# Nanobody variants against an NtrC family response regulator

The target was a DNA-binding NtrC family response regulator from Alphaproteobacteria, possibly a single domain of the full protein.

Target sequence: MVDAPLHGCRVLVIEDEFLLADELADALRDAGAMVLGPVGTVQHAIDLIRAEARIDCAVVDVNLGGEMVFPAAELLQTRGIPFFFTTGYDASALPPSFRTVLRCEKPVDLRRLQQAISAMHSDRPEGGTVMRVPTPNR

Starting nanobody sequence: QLQLVESGGGLVQAGGSMRLSCAASGFADIYLMGWHRQAPGKQRELVAKIFATWTIYDDSVKGRFTISRDNTKNTVYLQMNSLKVEDTAVYYCAAHAMGPIEVEEYWGQGTQVTVSS

This is the structural model for those sequences.
Amino acid sequence: MVDAPLHGCRVLVIEDEFLLADELADALRDAGAMVLGPVGTVQHAIDLIRAEARIDCAVVDVNLGGEMVFPAAELLQTRGIPFFFTTGYDASALPPSFRTVLRCEKPVDLRRLQQAISAMHSDRPEGGTVMRVPTPNR
Amino acid sequence: QLQLVESGGGLVQAGGSMRLSCAASGFADIYLMGWHRQAPGKQRELVAKIFATWTIYDDSVKGRFTISRDNTKNTVYLQMNSLKVEDTAVYYCAAHAMGPIEVEEYWGQGTQVTVSS
């Protein structure tokens, strides 16, 4: 059993609630990722994004203790870093530029989160162990 | 019940261009779309992926192929320029959706691209 689907993946976590941030970080590390942060404020997120040469993906809470994350999310977009929101808000509550960004509703399903990140970073179908041609031909 | 329908394949001369389309229909939550290809006797390999504004390309096509997505129609495109005989393959559209339990992976039927010298 290979339990490191995110091996080599550098994942930024932006989350202000310490217990949730720890759960996300632990789950990502258990999957083999290197966790950047967690960071809990917009300013700390911006500083980290500017300082890190390589960020492969970010998991981003929309509301950081009453401050909206959007300035940091804009920086992620500018750098071409894929990210998705963890939020209790629907798409209409987001600025238009972020409405197409994937949202994972809270409470966060850590397994589905891991799978989503893994799919974004796989250069081969499902880790390249067996090529599957699902039902395109029925 | 998501369905992916590819179009645009066919025969093209080396050095030419071709555009593939893949329309997704069904219920939503598609977050990642892309193209893979499989040449005869070879494994299916990634060509390009798109997630919101983020794109990634296999090194063999970088600079020649461009992936784009029309978010209003859940349609992904692959513009292929400067085609080489080595690009000959069946091209498959792929999509990932956030299912209620697990991430779900869907594939199109495939469209043949043949590049002649």
């Amino acid at each position: 059993m290979v339990d490191a689907p995110l091996h080599g993946c550098r994942v930024l976590v932006i989350e202000d609630e310490f217990l949730l941030a720890d759960e996300l970080a632990d789950a990502l590390r258990d999957a083999g990722a290197m966790v950047l942060g967690p960071v809990g404020t917009v300013q700390h997120a911006i500083d980290l994004i500017r300082a890190e040469a390589r960020i492969d993906c970010a998991v981003v809470d929309v509301n950081l203790g009453g401050e909206m994350v959007f300035p940091a999310a804009e920086l992620l977009q500018t750098r071409g870093i894929p990210f998705f929101f963890t939020t209790g808000y629907d798409a209409s509550a987001l600025p238009p530029s972020f409405r197409t960004v994937l949202r994972c509703e809270k409470p966060v399903d850590l397994r589905r989160l891991q799978q989503a990140i893994s799919a974004m970073h796989s250069d081969r179908p499902e880790g390249g162990t067996v090529m599957r041609v699902p039902t395109p031909n029925r | 019940q998501l369905q992916l329908v590819e179009s645009g394949g066919g025969l093209v001369q080396a050095g030419g261009s071709m555009r593939l389309s893949c329309a997704a229909s069904g219920f939503a939550d598609i977050y990642l779309m892309g193209w893979h290809r499989q040449a005869p006797g070879k494994q299916r390999e990634l060509v390009a992926k798109i997630f919101a504004t983020w794109t990634i390309y296999d090194d063999s096509v970088k600079g020649r192929f461009t992936i784009s997505r029309d978010n209003t129609k859940n349609t992904v495109y692959l513009q292929m320029n400067s085609l080489k005989v080595e690009d000959t393959a069946v091209y498959y559209c792929a999509a990932h959706a956030m299912g209620p339990i697990e991430v779900e992976e869907y594939w199109g039927q495939g469209t043949q691209v043949t590049v002649s010298s």

The site on the target comprised a hydrophobic patch (Pro82, Phe83, Phe84 and Leu102), a helix bearing Arg112, Gln115, Ala116, Ala119 and Met120, and the loop that follows it. Residues are numbered sequentially along each chain, without an antibody scheme, and all edits were made in the binder. Structures and binding outcomes alike came from a computational model; nothing was measured.

## 1. Position 49

Alanine in place of Lys49 gave a poorer predicted binder than the start, which remained the working design. This CDR2 lysine had hydrogen-bonded to the target backbone at Ala119 and Ser122, near the end of the helix. Alanine has no side-chain donor, a likely cause of the loss, although the variant could not be placed reliably.

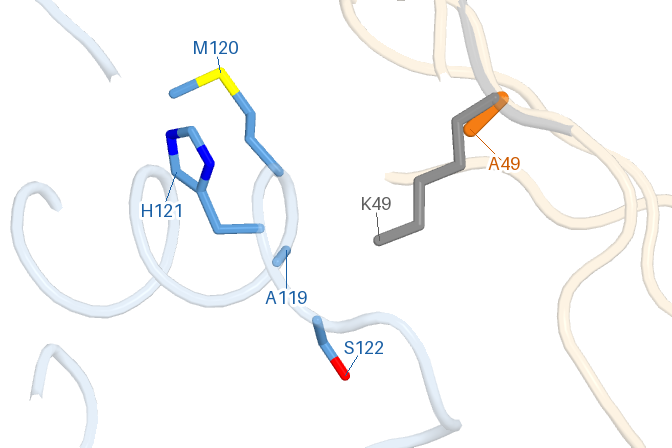
Alanine (orange) in place of Lys49 (gray), overlaid on the earlier pose beside target residues Ala119 to Ser122 (blue). Only one of the repeated predictions is pictured each time, with dashes for its possible hydrogen bonds; a bond that most other predictions lack is treated as absent in the text.

## 2. Positions 56 and 105

Valine in place of Ile56, with aspartate in place of Glu105, came out behind in the prediction. Ile56 in CDR2 had made no stable contact, and Glu105 in CDR3 lay near the like-charged target Glu126. Both edits shortened a side chain without changing its charge, but the resulting pose was uncertain and neither could be singled out.

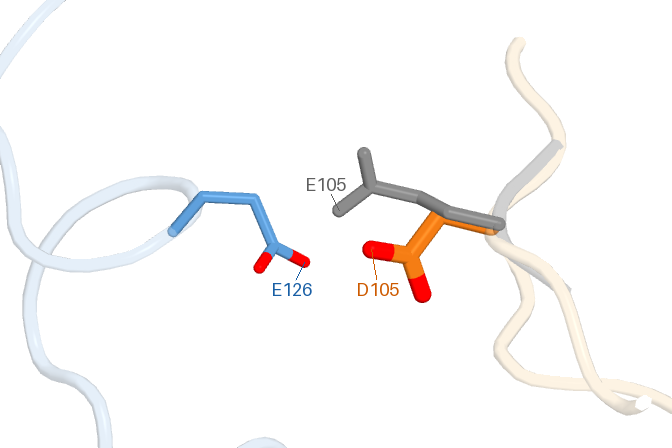
Aspartate in place of Glu105, overlaid on the earlier pose near target Glu126.

## 3. Position 100

Tryptophan in place of Pro100 was computed to be unfavorable. The proline had only grazed target Arg112, and the variant had no dependable pose, so the contacts did not explain the loss.

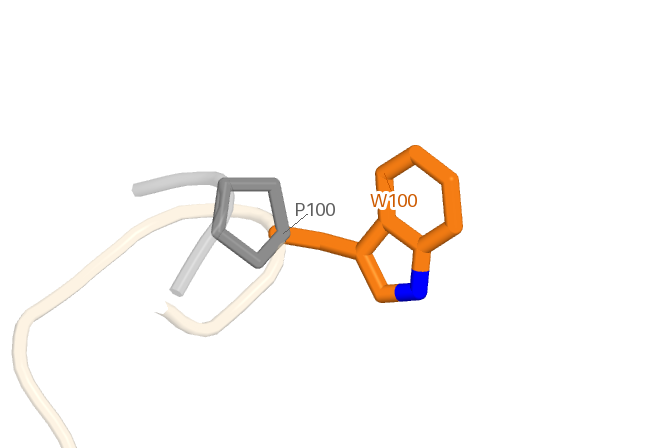
Tryptophan in place of Pro100, overlaid on the earlier pose, with no target residue near enough to draw.

## 4. Position 32

With phenylalanine in place of Leu32, the design was inferior by the score. This CDR1 leucine had rested against target Ala119 and Met120. A rigid ring may be too bulky so close to the helix, though its placement was unresolved.

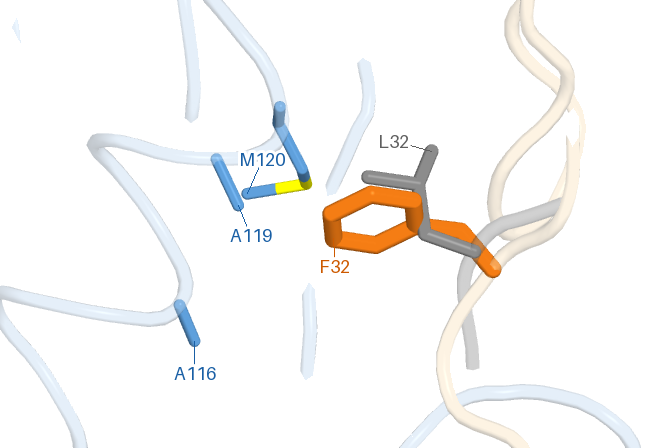
Phenylalanine in place of Leu32, overlaid on the earlier pose with target Ala116, Ala119 and Met120.

## 5. Positions 49 and 99

Combining phenylalanine in place of Lys49 with tryptophan in place of Gly99 produced a poorer predicted binder. Phenylalanine cannot supply the lysine's hydrogen bonds, and tryptophan may have disturbed CDR3 where the glycine backbone had bonded to target Arg112. No reliable pose emerged, and either edit could have been responsible.

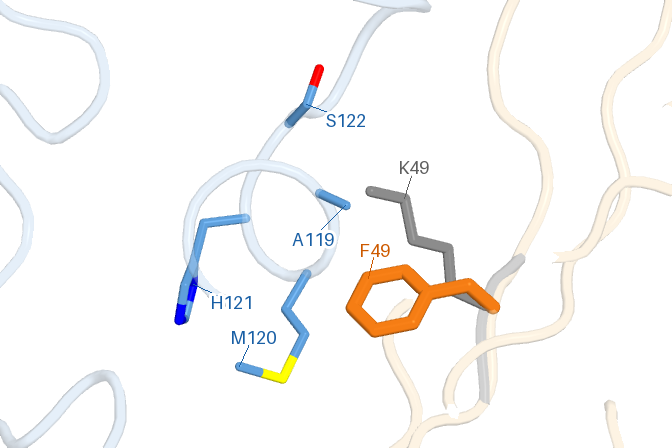
Phenylalanine in place of Lys49, overlaid on the earlier pose with target Ala119 to Ser122.

## 6. Position 29

Asparagine in place of Asp29 came out behind in the prediction. The edit removed a negative charge from a CDR1 position with no persistent target contact. The variant's placement was uncertain, and the contacts offered no explanation.

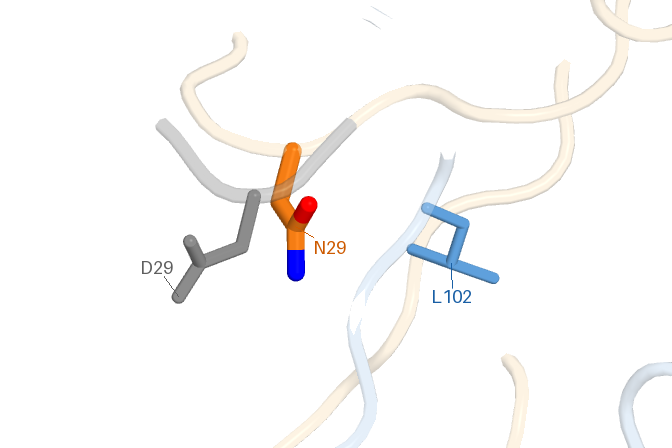
Asparagine in place of Asp29, shown with target Leu102.

## 7. Positions 51 and 54

Leucine in place of Phe51, together with phenylalanine in place of Trp54, was computed to be unfavorable. In CDR2, Phe51 had covered the target's hydrophobic patch and Met120, while Trp54 lay against target Pro82 and Met120. Shrinking both may have buried less nonpolar surface, although the new contacts could not be assigned. The start was still the working design.

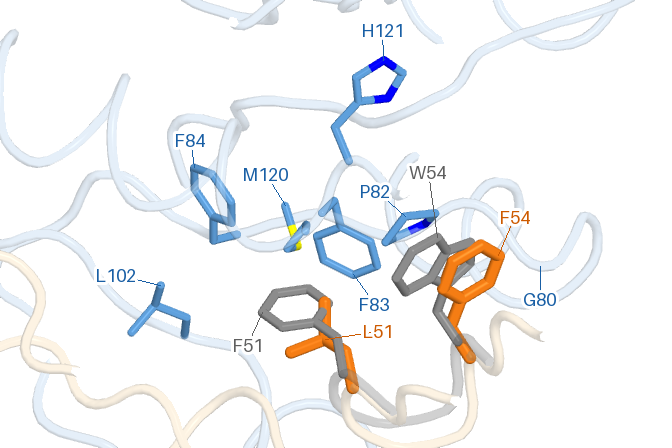
Leucine in place of Phe51 and phenylalanine in place of Trp54, with target Pro82, Phe83, Phe84, Leu102 and Met120.

## 8. Positions 56 and 106

Arginine in place of Ile56, with tryptophan in place of Tyr106, gave a far better predicted binder. Neither original residue had engaged the target consistently. The long, cationic Arg56 formed a salt bridge with target Asp123 and a hydrogen bond to the backbone of target His121, while the broad ring of Trp106 in CDR3 lay against target Arg132 and Val133.

Both edits plausibly added anchors, but they came together and the pose also shifted, so the gain could not be apportioned. Both entered the working design.

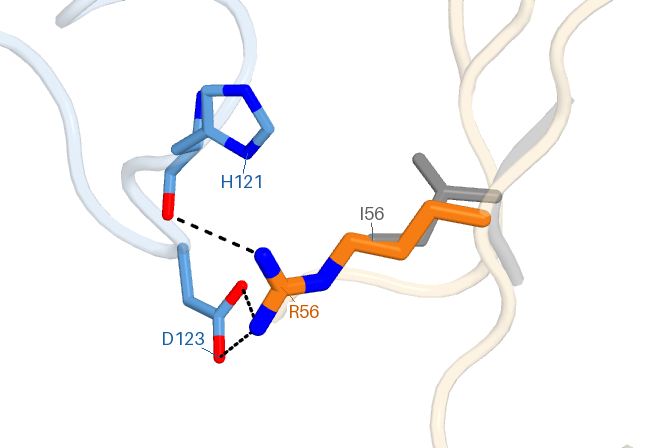
Arginine in place of Ile56, with target His121 and Asp123.

## 9. Position 54

On its own, phenylalanine in place of Trp54 was inferior by the score to the new working design. The smaller ring kept target Pro82 and reached Gly80 but lost Met120. This suggested that the larger indole was useful for spanning the patch and the helix.

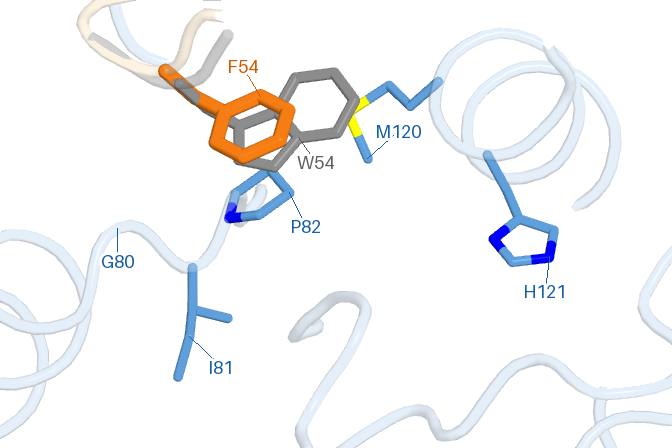
Phenylalanine in place of Trp54, with target Gly80, Pro82 and Met120.

## 10. Position 49

Histidine in place of Lys49 came out far behind in the prediction. In the working design, the lysine hydrogen-bonded to the target backbone at Ala119, Met120 and Ser122; the variant lacked a trustworthy pose. Exposed carbonyls at a helix's C-terminal end suit an ammonium group, which the shorter, mostly neutral histidine probably could not replace.

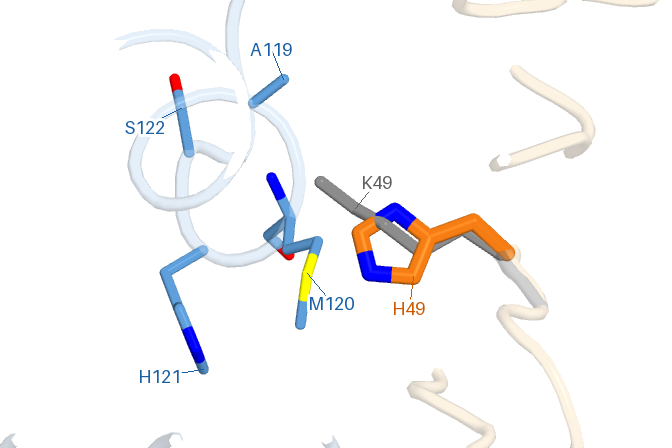
Histidine in place of Lys49, overlaid on the earlier pose with target Ala119 to Ser122.

## 11. Position 27

Methionine in place of Phe27 left predicted binding about level and was not retained. Neither side chain made a stable target contact from this CDR1 position. Elsewhere, binder Trp106 lost its contact with target Val133 at no evident cost.

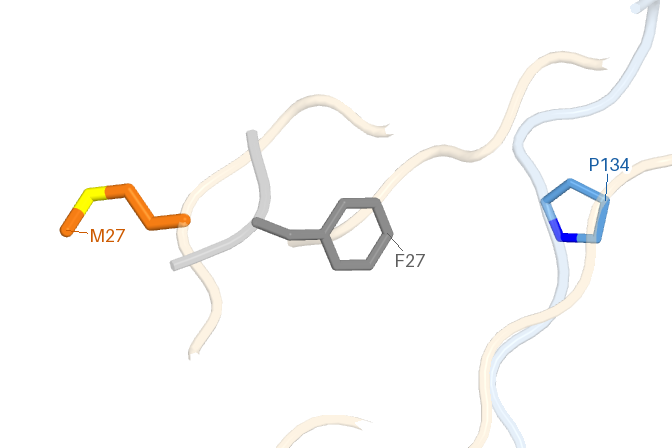
Methionine in place of Phe27, shown with target Pro134.

## 12. Positions 32 and 105

Tryptophan in place of Leu32, with asparagine in place of Glu105, was computed to be strongly unfavorable. Leu32 had contacted target Ala119 and Met120, and Glu105 had lain against target Pro125. Crowding at binder position 32 would agree with trial 4, but the pose was undetermined and the asparagine may also have contributed.

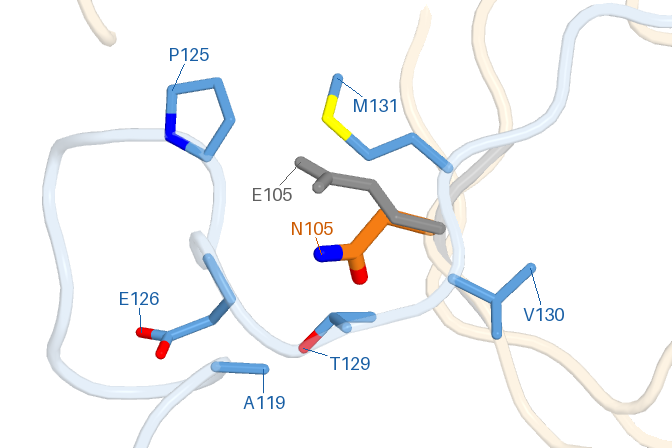
Asparagine in place of Glu105, overlaid on the earlier pose with target residues including Pro125 and Glu126.

## 13. Position 100

Glutamine in place of Pro100 roughly tied with the working design in the prediction and was not kept. Like proline, it only brushed target Arg112, to which the backbone of binder Met98 gained a hydrogen bond. The proline ring thus seemed dispensable, and the loss in trial 3, on an earlier design, may have reflected tryptophan's bulk.

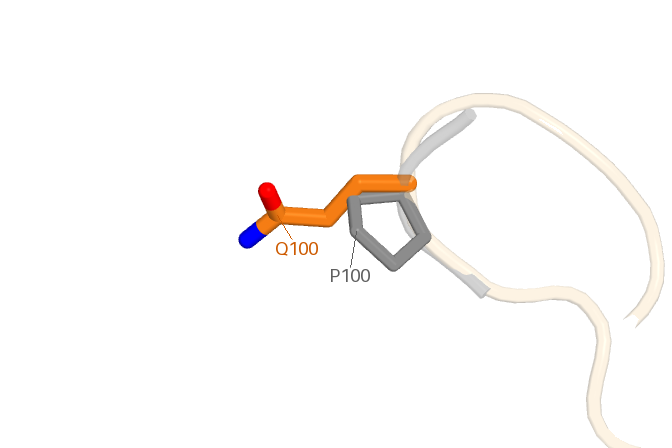
Glutamine in place of Pro100, with no target residue within drawing range.

## 14. Position 51

Methionine in place of Phe51 came out ahead in the prediction and joined the working design. The ring had touched target Pro82, Phe83, Leu102 and Met120, whereas methionine touched Pro82, Phe84 and Met120. A flexible, unbranched chain may fit this patch more easily. Binder Tyr31 also gained contact with target Phe84, and binder Glu105 with target Glu126.

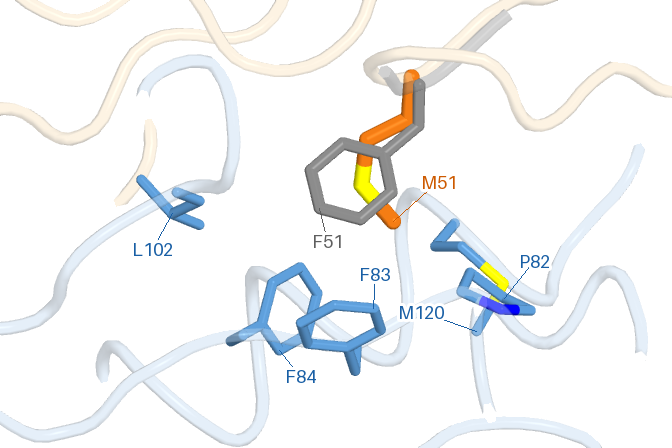
Methionine in place of Phe51, with target Pro82, Phe83, Phe84, Leu102 and Met120.

## 15. Position 31

Phenylalanine in place of Tyr31 was superior by the score and was carried forward. This CDR1 ring stayed against target Leu102 and Ala116 but lost Phe84, and binder Glu105 no longer touched target Glu126. Added contacts therefore did not explain the gain, which may have come from removing a hydroxyl from nonpolar surroundings.

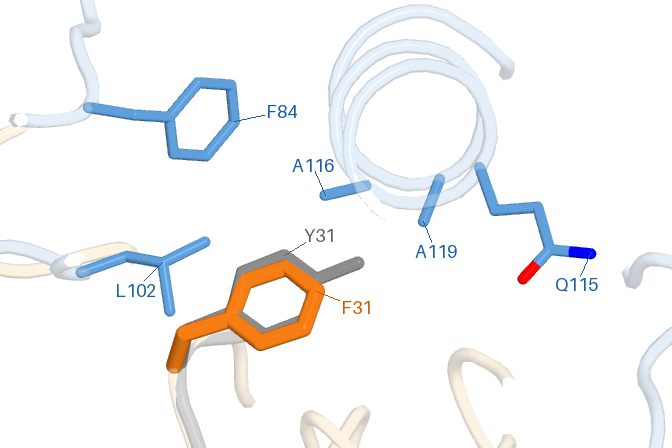
Phenylalanine in place of Tyr31, with target Phe84, Leu102 and Ala116.

## 16. Positions 49 and 106

Histidine in place of Lys49, with leucine in place of Trp106, gave a far poorer predicted binder. Histidine only skimmed target Ala119, Met120 and Ser122, losing the lysine's hydrogen bonds and its salt bridge with target Asp123. Leucine made no lasting contact where tryptophan had covered target Met131 to Pro134. Histidine alone had caused a large loss in trial 10, so the leucine's share remained unclear.

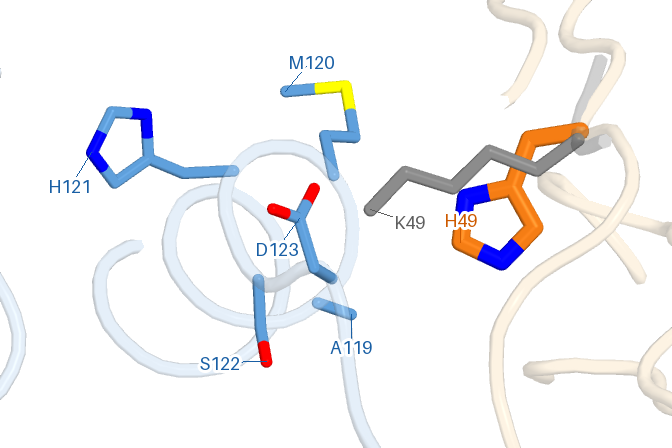
Histidine in place of Lys49, with target Ala119 to Asp123.

## 17. Position 103

Leucine in place of Val103 was computed to be unfavorable and was not retained. This CDR3 position kept its backbone hydrogen bond to target Gln115 and its packing against Gln115 and Ala116, and additionally reached target Thr129. These contacts did not account for the loss, though the β-branched valine may better support the loop's shape.

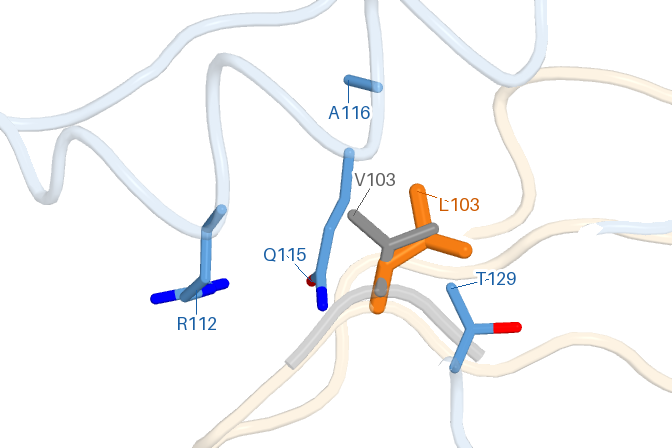
Leucine in place of Val103, with target Arg112, Gln115, Ala116 and Thr129.

## The final design

The best design was that of trial 15, a far better predicted binder than the start. It carried phenylalanine in place of Tyr31, methionine in place of Phe51, arginine in place of Ile56 and tryptophan in place of Tyr106.

Final sequence: QLQLVESGGGLVQAGGSMRLSCAASGFADIFLMGWHRQAPGKQRELVAKIMATWTRYDDSVKGRFTISRDNTKNTVYLQMNSLKVEDTAVYYCAAHAMGPIEVEEWWGQGTQVTVSS

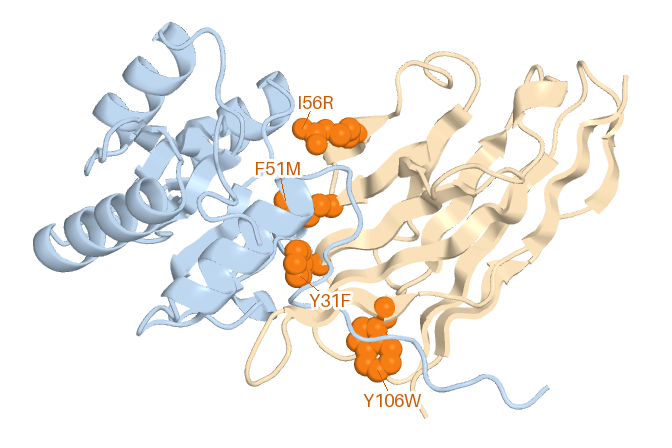
The final complex, with the target pale blue, the binder pale orange and side chains that differ from the start as orange spheres.

## What the predictions favored

At the end of the target helix, the predictions favored long, cationic hydrogen-bond donors. Binder Lys49 and Arg56 engaged the target's backbone and Asp123, and every variant lacking the lysine fell behind. Over the hydrophobic patch and helix face, the preferred binder side chains were nonpolar and of particular sizes: phenylalanine at 31, leucine at 32, methionine at 51 and tryptophan at 54.

In the final model, CDR3 held the helix through backbone hydrogen bonds from Gly99, Ile101 and Val103 to target Arg112, Arg111 and Gln115, respectively, and a salt bridge from binder Glu102 to target Arg111. Binder Glu105 bonded to the backbone of the following target loop, and the large ring of binder Trp106 covered target Met131 to Pro134, although its benefit was never isolated.

The predictions argued against replacing Lys49 or enlarging Leu32, and against a smaller ring at binder position 54, tryptophan at 100, leucine at 103 or asparagine at 29. Overall, they favored matching charge and shape over simply adding contacts.